A binder at this site has to cover a patch of aromatic and aliphatic side chains while accommodating the lysines and glutamates among them. Burying hydrophobic surface is generally favorable, but burying a charge without a partner is costly. The target is a bacterial MmcQ/YjbR family DNA-binding protein, and the binder is a 117-residue nanobody.

Target sequence: MVPRTPKAHPQREAFLAFALTLPEAWEDFPWGESVAKVKKKVFVFFGVELSGALKLCVKLPASGREALELDEAEPAGYGLGKSGWVVIEYGPKEKADPDQVRDWILESYCAVAPKALAAQVE

Starting binder: QVQLAESGGGLVQPGGSLRLSCSASGGLSGIFGVGWYRQAPGKQRELVASISIVFDGRTNYADSVKGRFTISRDNVEKRVYLEMNNLKPEDTAVYYCNAGTPSVDYWGQGTQVTVSS

All structures and binding effects here are computed, not observed in an experiment. Numbering runs sequentially along each chain and follows no antibody scheme. Target residues are always marked as such, and all others belong to the binder. Each round starts from the running best and is compared with it.

## Round 1: V104D

V104, in CDR3, has no consistent contact with the target. Does V104D leave binding unchanged?

No, predicted binding goes up, and the mutation is carried forward. D104 rests against target K40 and forms a salt bridge with it. The likely benefit is that an idle hydrophobic side chain becomes a partner for a nearby positive charge.

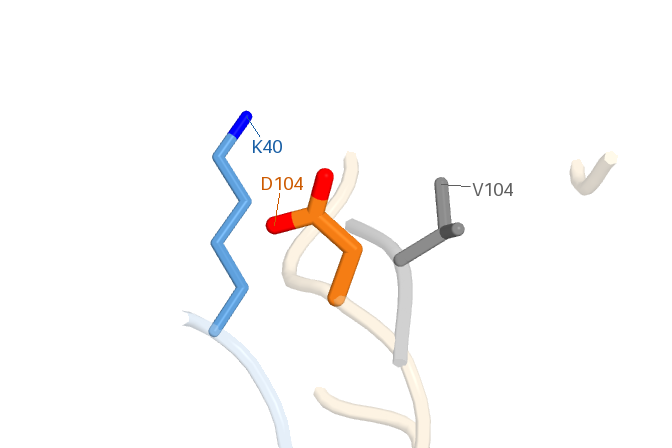
V104D beside target K40, with the old side chain in gray, the new one in orange and the target in blue. The close-ups each come from a single predicted structure, whose polar contacts are dashed; some don't hold up in repeat predictions, and the text doesn't count them.

## Round 2: G30Y/I53F

G30 in CDR1 shares a backbone hydrogen bond with target Y78, which I53 in CDR2 also touches. Is G30Y/I53F positive, negative or null for affinity?

Null, the prediction suggests, so the running best stands. Y30 lies against target G79 and L80 but gives up the hydrogen bond, while F53 stays on target Y78. New packing may offset the lost bond, though the two mutations cannot be judged separately.

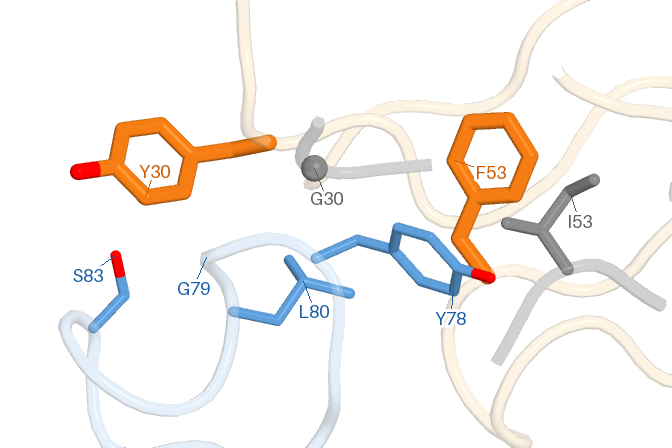
G30Y/I53F with target Y78, G79, L80 and S83.

## Round 3: F55A

F55 in CDR2 nestles among target F45, F46, G47, K55, L56, C57 and V87. Would F55A be a gain or a loss for binding?

A predicted loss, and F55 stays. Of those neighbors, alanine reaches only target F45. A methyl group probably leaves bare much of the surface that the ring covers.

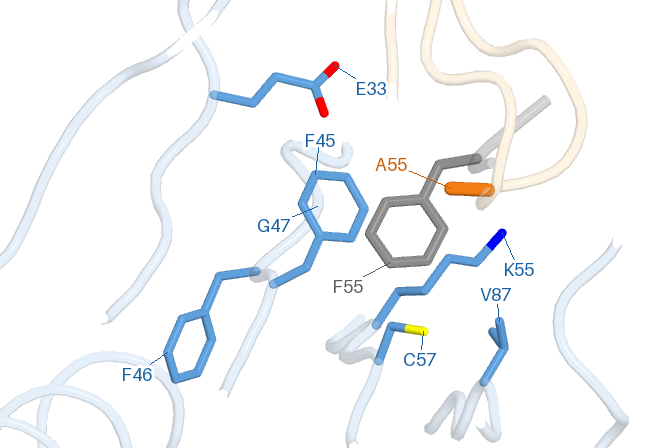
F55A with target residues including F45, G47, K55, C57 and V87.

## Round 4: D56A

D56 in CDR2 forms a salt bridge with target K55. Does D56A improve, impair or maintain binding?

It is predicted to maintain binding, and is not adopted. A56 makes no lasting contact, while the binder's R58 pairs with target E49. Either the original bridge contributes little or the new one compensates.

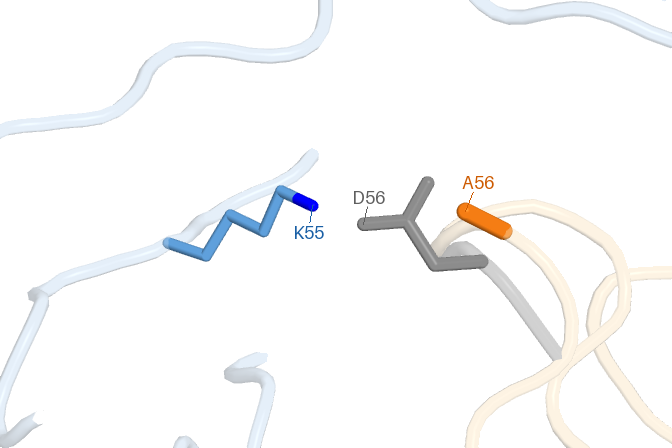
D56A with target K55.

## Round 5: F32V

F32 in CDR1 sits against target W31, V42, F45, L80 and W85. What is the expected effect of F32V on binding?

Essentially none is expected, so F32 remains. Valine still meets target W31, F45 and L80, and the binder's P102 now reaches target F45. Neighbors seem able to make up for a smaller side chain.

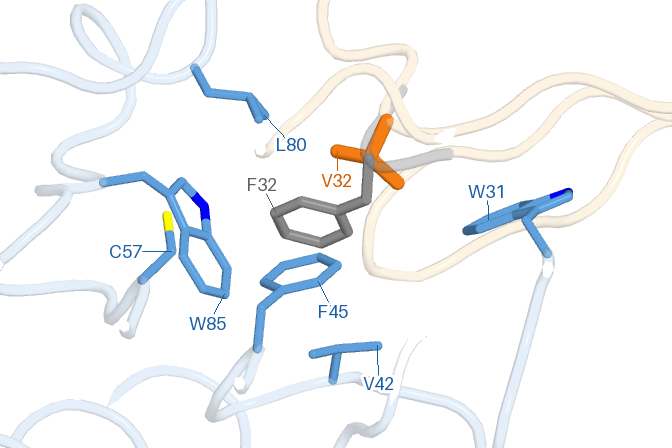
F32V with target W31, V42, F45, C57, L80 and W85.

## Round 6: G33A

G33 in CDR1 only grazes target W31. Would you expect G33A to loosen the binder's hold?

No, the modelled hold is about the same, and the running best keeps glycine. The added methyl group settles against target W31, apparently fitting without adding much by itself.

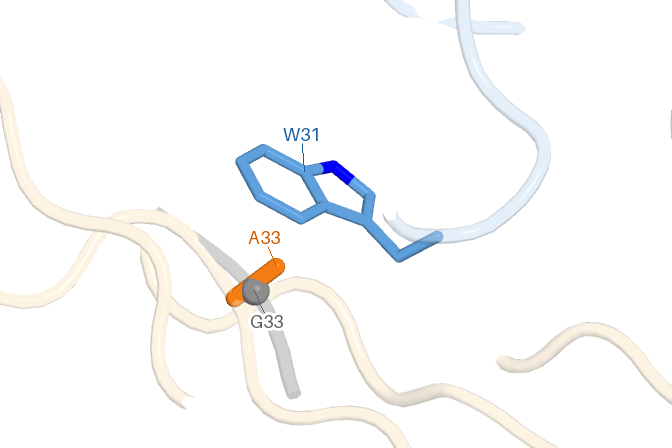
G33A with target W31.

## Round 7: S52D

S52 in CDR2 lightly brushes target W31, E33 and F45. Does S52D leave binding unchanged?

No, predicted binding falls sharply, and the mutation is dropped. The variant cannot be placed reliably on the target, so its contacts are unknown. A plausible cause is repulsion between the new carboxylate and target E33.

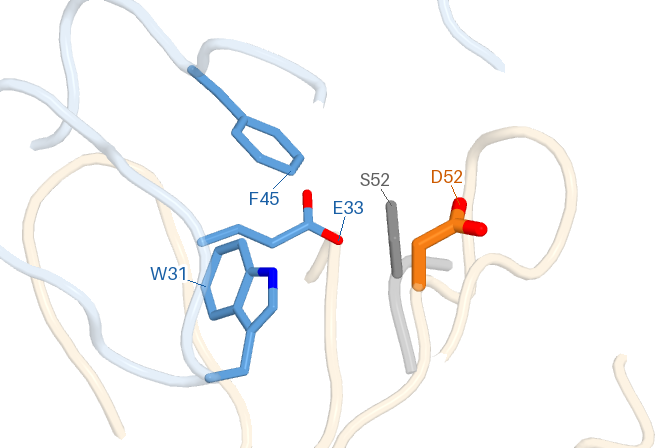
S52D laid onto the earlier design's pose, with target W31, E33 and F45.

## Round 8: F55Q

The ring of F55 covers the surface around target F45, C57 and V87. Would you rate F55Q as positive, negative or null for affinity?

Negative, by the prediction, so the running best is unchanged. Glutamine merely skims target E33, G47 and K55. Taken with F55A, this suggests that the position needs hydrophobic bulk, which a flexible polar chain cannot supply.

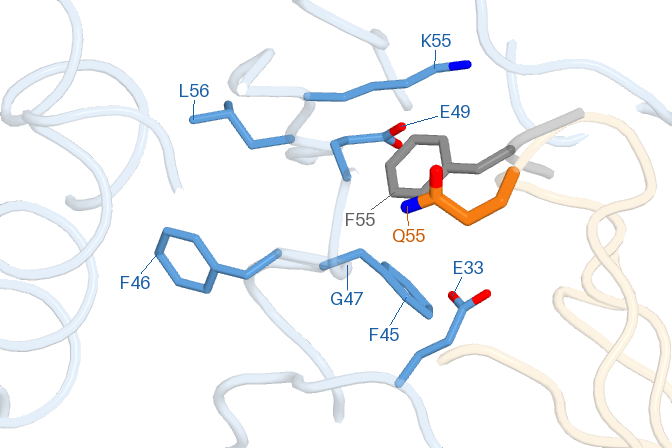
F55Q with target residues including E33, F45, G47 and K55.

## Round 9: F32S

F32 occupies the hydrophobic patch formed by target W31, V42, F45, L80 and W85. Would F32S be a gain or a loss?

Neither one is predicted, and the mutation is set aside. Serine keeps contact with target W31 and F45, and the binder's P102 again picks up target F45. Even a well-surrounded ring can apparently be dispensable.

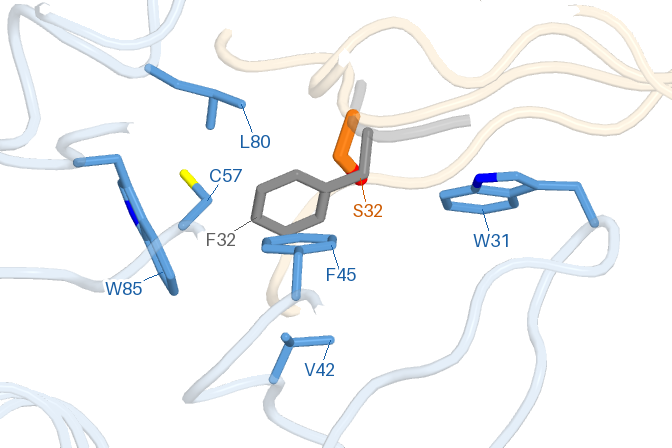
F32S with target W31, V42, F45, C57, L80 and W85.

## Round 10: F32W

The same F32 ring spans the patch from target W31 to target W85. Does enlarging it with F32W improve, impair or maintain binding?

It impairs computed binding, and is not kept. Tryptophan touches target P30, W31 and F45 but not target V42, L80 or W85, and D104 no longer rests against target K40. Since smaller residues are tolerated, the indole is probably too bulky to sit here without disturbing its surroundings.

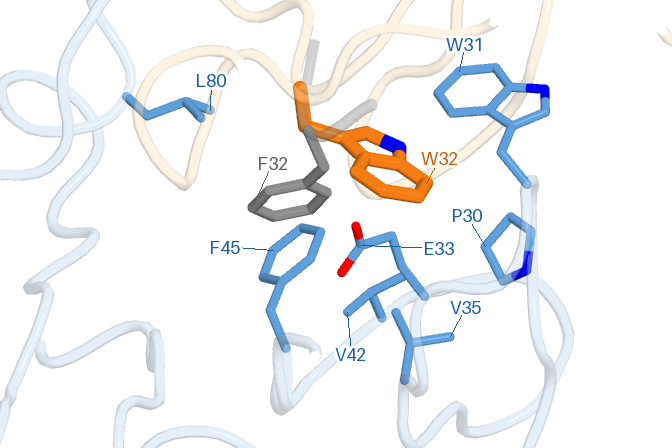
F32W with target residues including P30, W31, V42, F45 and L80.

## Round 11: S52N

S52 lies just within reach of target W31, E33 and F45. What effect on binding should we expect from S52N?

No appreciable effect is predicted, so serine stays. Asparagine hydrogen-bonds to target E33 and contacts target F45, without evident net benefit. Because it is about the size of aspartate, charge becomes the likelier explanation for the S52D result.

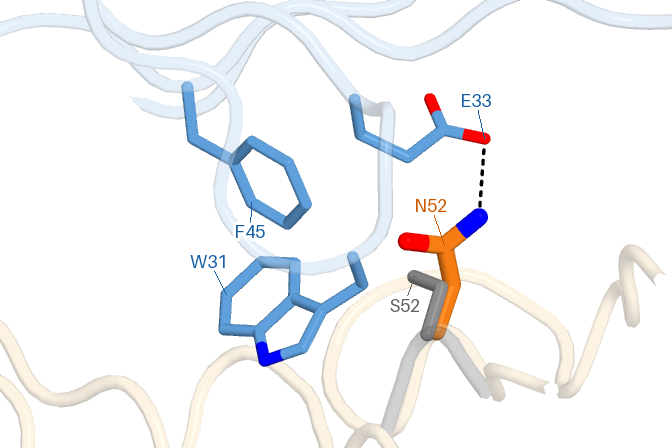
S52N with target W31, E33 and F45.

## Round 12: D56G

D56 pairs with target K55 in the running best. Would you expect D56G to loosen the hold?

Yes, the modelled hold loosens, and D56 is retained. The salt bridge disappears, as does the packing of D104 against target K40. Alanine loses the same bridge without penalty, so the cause may be the extra flexibility that glycine gives CDR2.

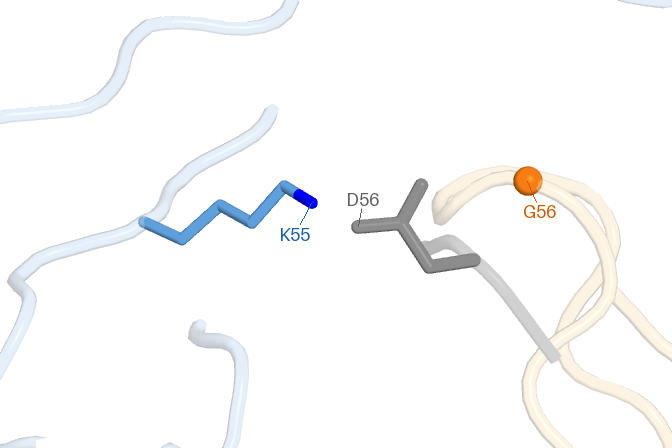
D56G with target K55.

## Round 13: S52A

S52 has only glancing contact with target W31, E33 and F45. Does removing its hydroxyl with S52A leave binding unchanged?

Yes, predicted binding is about the same, and the running best stands. Alanine just brushes target E33. The position appears to accept various small, uncharged side chains.

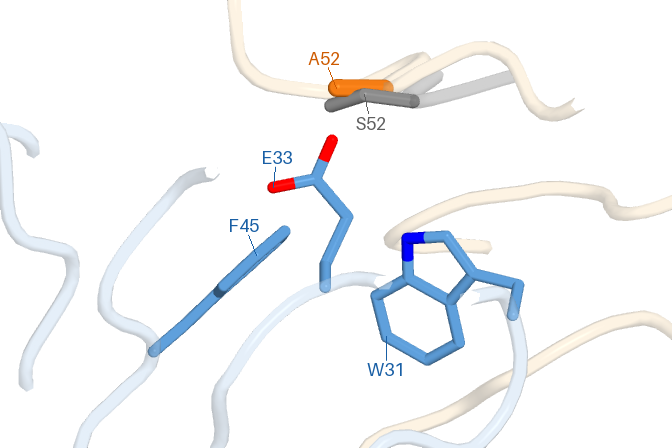
S52A with target W31, E33 and F45.

## Round 14: G33A/I53L

G33 scarcely reaches target W31, while I53 leans on target Y78. Is G33A/I53L positive, negative or null for affinity?

Positive, according to the prediction, and both mutations join the running best. A33 fits against target W31, L53 stays on target Y78, and R58 gains a salt bridge to target E49. G33A alone is neutral, which points to leucine's different branching or to the combination. Without a test of I53L alone, the two explanations cannot be separated.

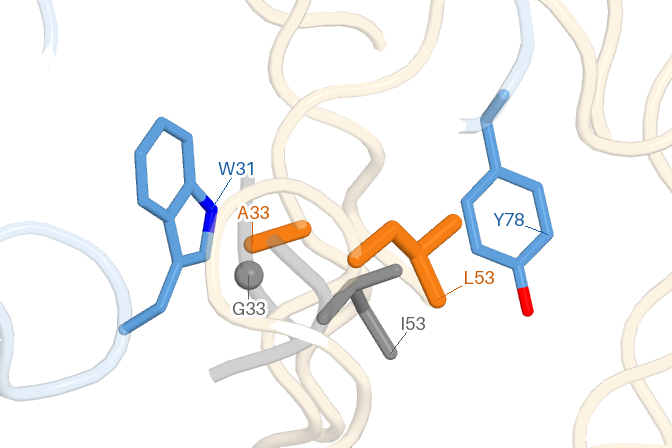
G33A/I53L with target W31 and Y78.

## Round 15: T101D

T101 in CDR3 makes no persistent contact with the target. Would T101D be a gain or a loss for binding?

A predicted gain, and it is carried forward. D101 has no regular partner either, although S52 now lies against target E33 and V54 against target L80. Direct contacts do not explain the result; an effect on loop shape or longer-range electrostatics is possible.

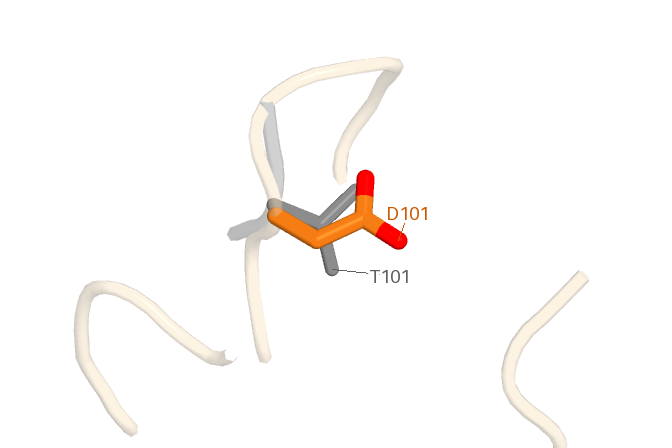
T101D, with no target residue near enough to draw.

## Round 16: A33H

The methyl group of A33 rests on target W31. Does A33H improve, impair or maintain binding?

It is predicted to impair binding severely, so alanine stays. Histidine still touches target W31, but L47 loses contact with that residue, and Y37 and S50 lose their hydrogen bonds to its backbone. The larger side chain probably pushes the tryptophan out of its seat.

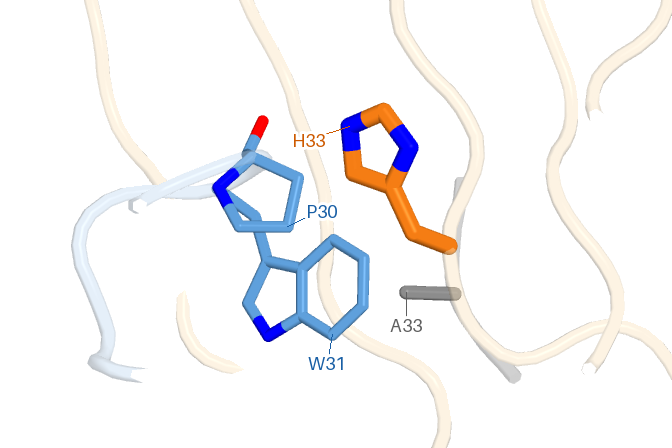
A33H with target P30 and W31.

## Round 17: P102W

P102 in CDR3 lies against target L80 and W85. What is the expected effect of P102W?

It is expected to diminish binding greatly, and is discarded. Tryptophan instead contacts target K41 and V112, with a backbone hydrogen bond to target V42. It likely cannot fit where proline does, and the loop may also miss proline's rigidity.

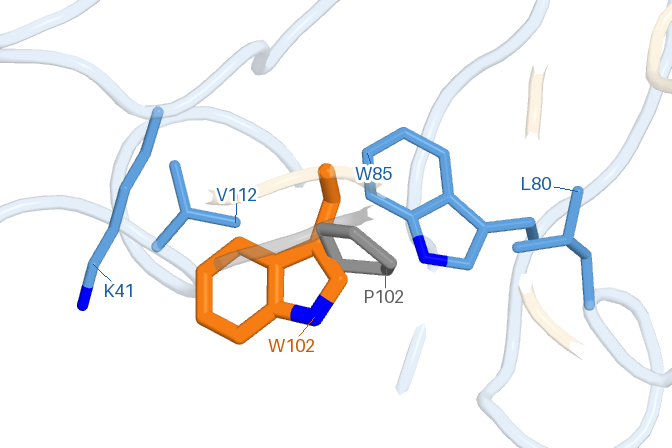
P102W with target K41, L80, W85 and V112.

## The resulting design

The overall best carries G33A/I53L/T101D/V104D. It is predicted to bind far better than the starting design, and its interface is modelled with confidence.

Final binder: QVQLAESGGGLVQPGGSLRLSCSASGGLSGIFAVGWYRQAPGKQRELVASISLVFDGRTNYADSVKGRFTISRDNVEKRVYLEMNNLKPEDTAVYYCNAGDPSDDYWGQGTQVTVSS

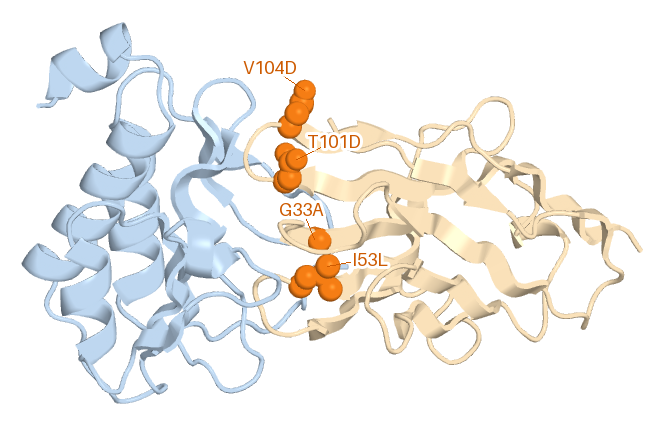
The final complex, with the target in pale blue, the binder in pale orange and the side chains that differ from the start as orange spheres.

## What this target wants

The predictions favor a closely fitted hydrophobic interface, with a large nonpolar ring at binder position 55 and a compact proline at 102. Target W31 is held by A33, Y37, L47, S50 and N98, an arrangement that calls for a very small residue at 33. Alanine there does best together with leucine at 53, against target Y78.

Among charges, the predictions favor aspartate at 104, opposite target K40, and at 101, for less clear reasons. Position 52, beside target E33, is best kept small and uncharged. Position 56 tolerates alanine, and position 32 accepts valine or serine in place of phenylalanine.

They argue most strongly against negative charge at 52 and bulky rings at 33 or 102. They also disfavor tryptophan at 32, glycine at 56 and a small or polar side chain at 55.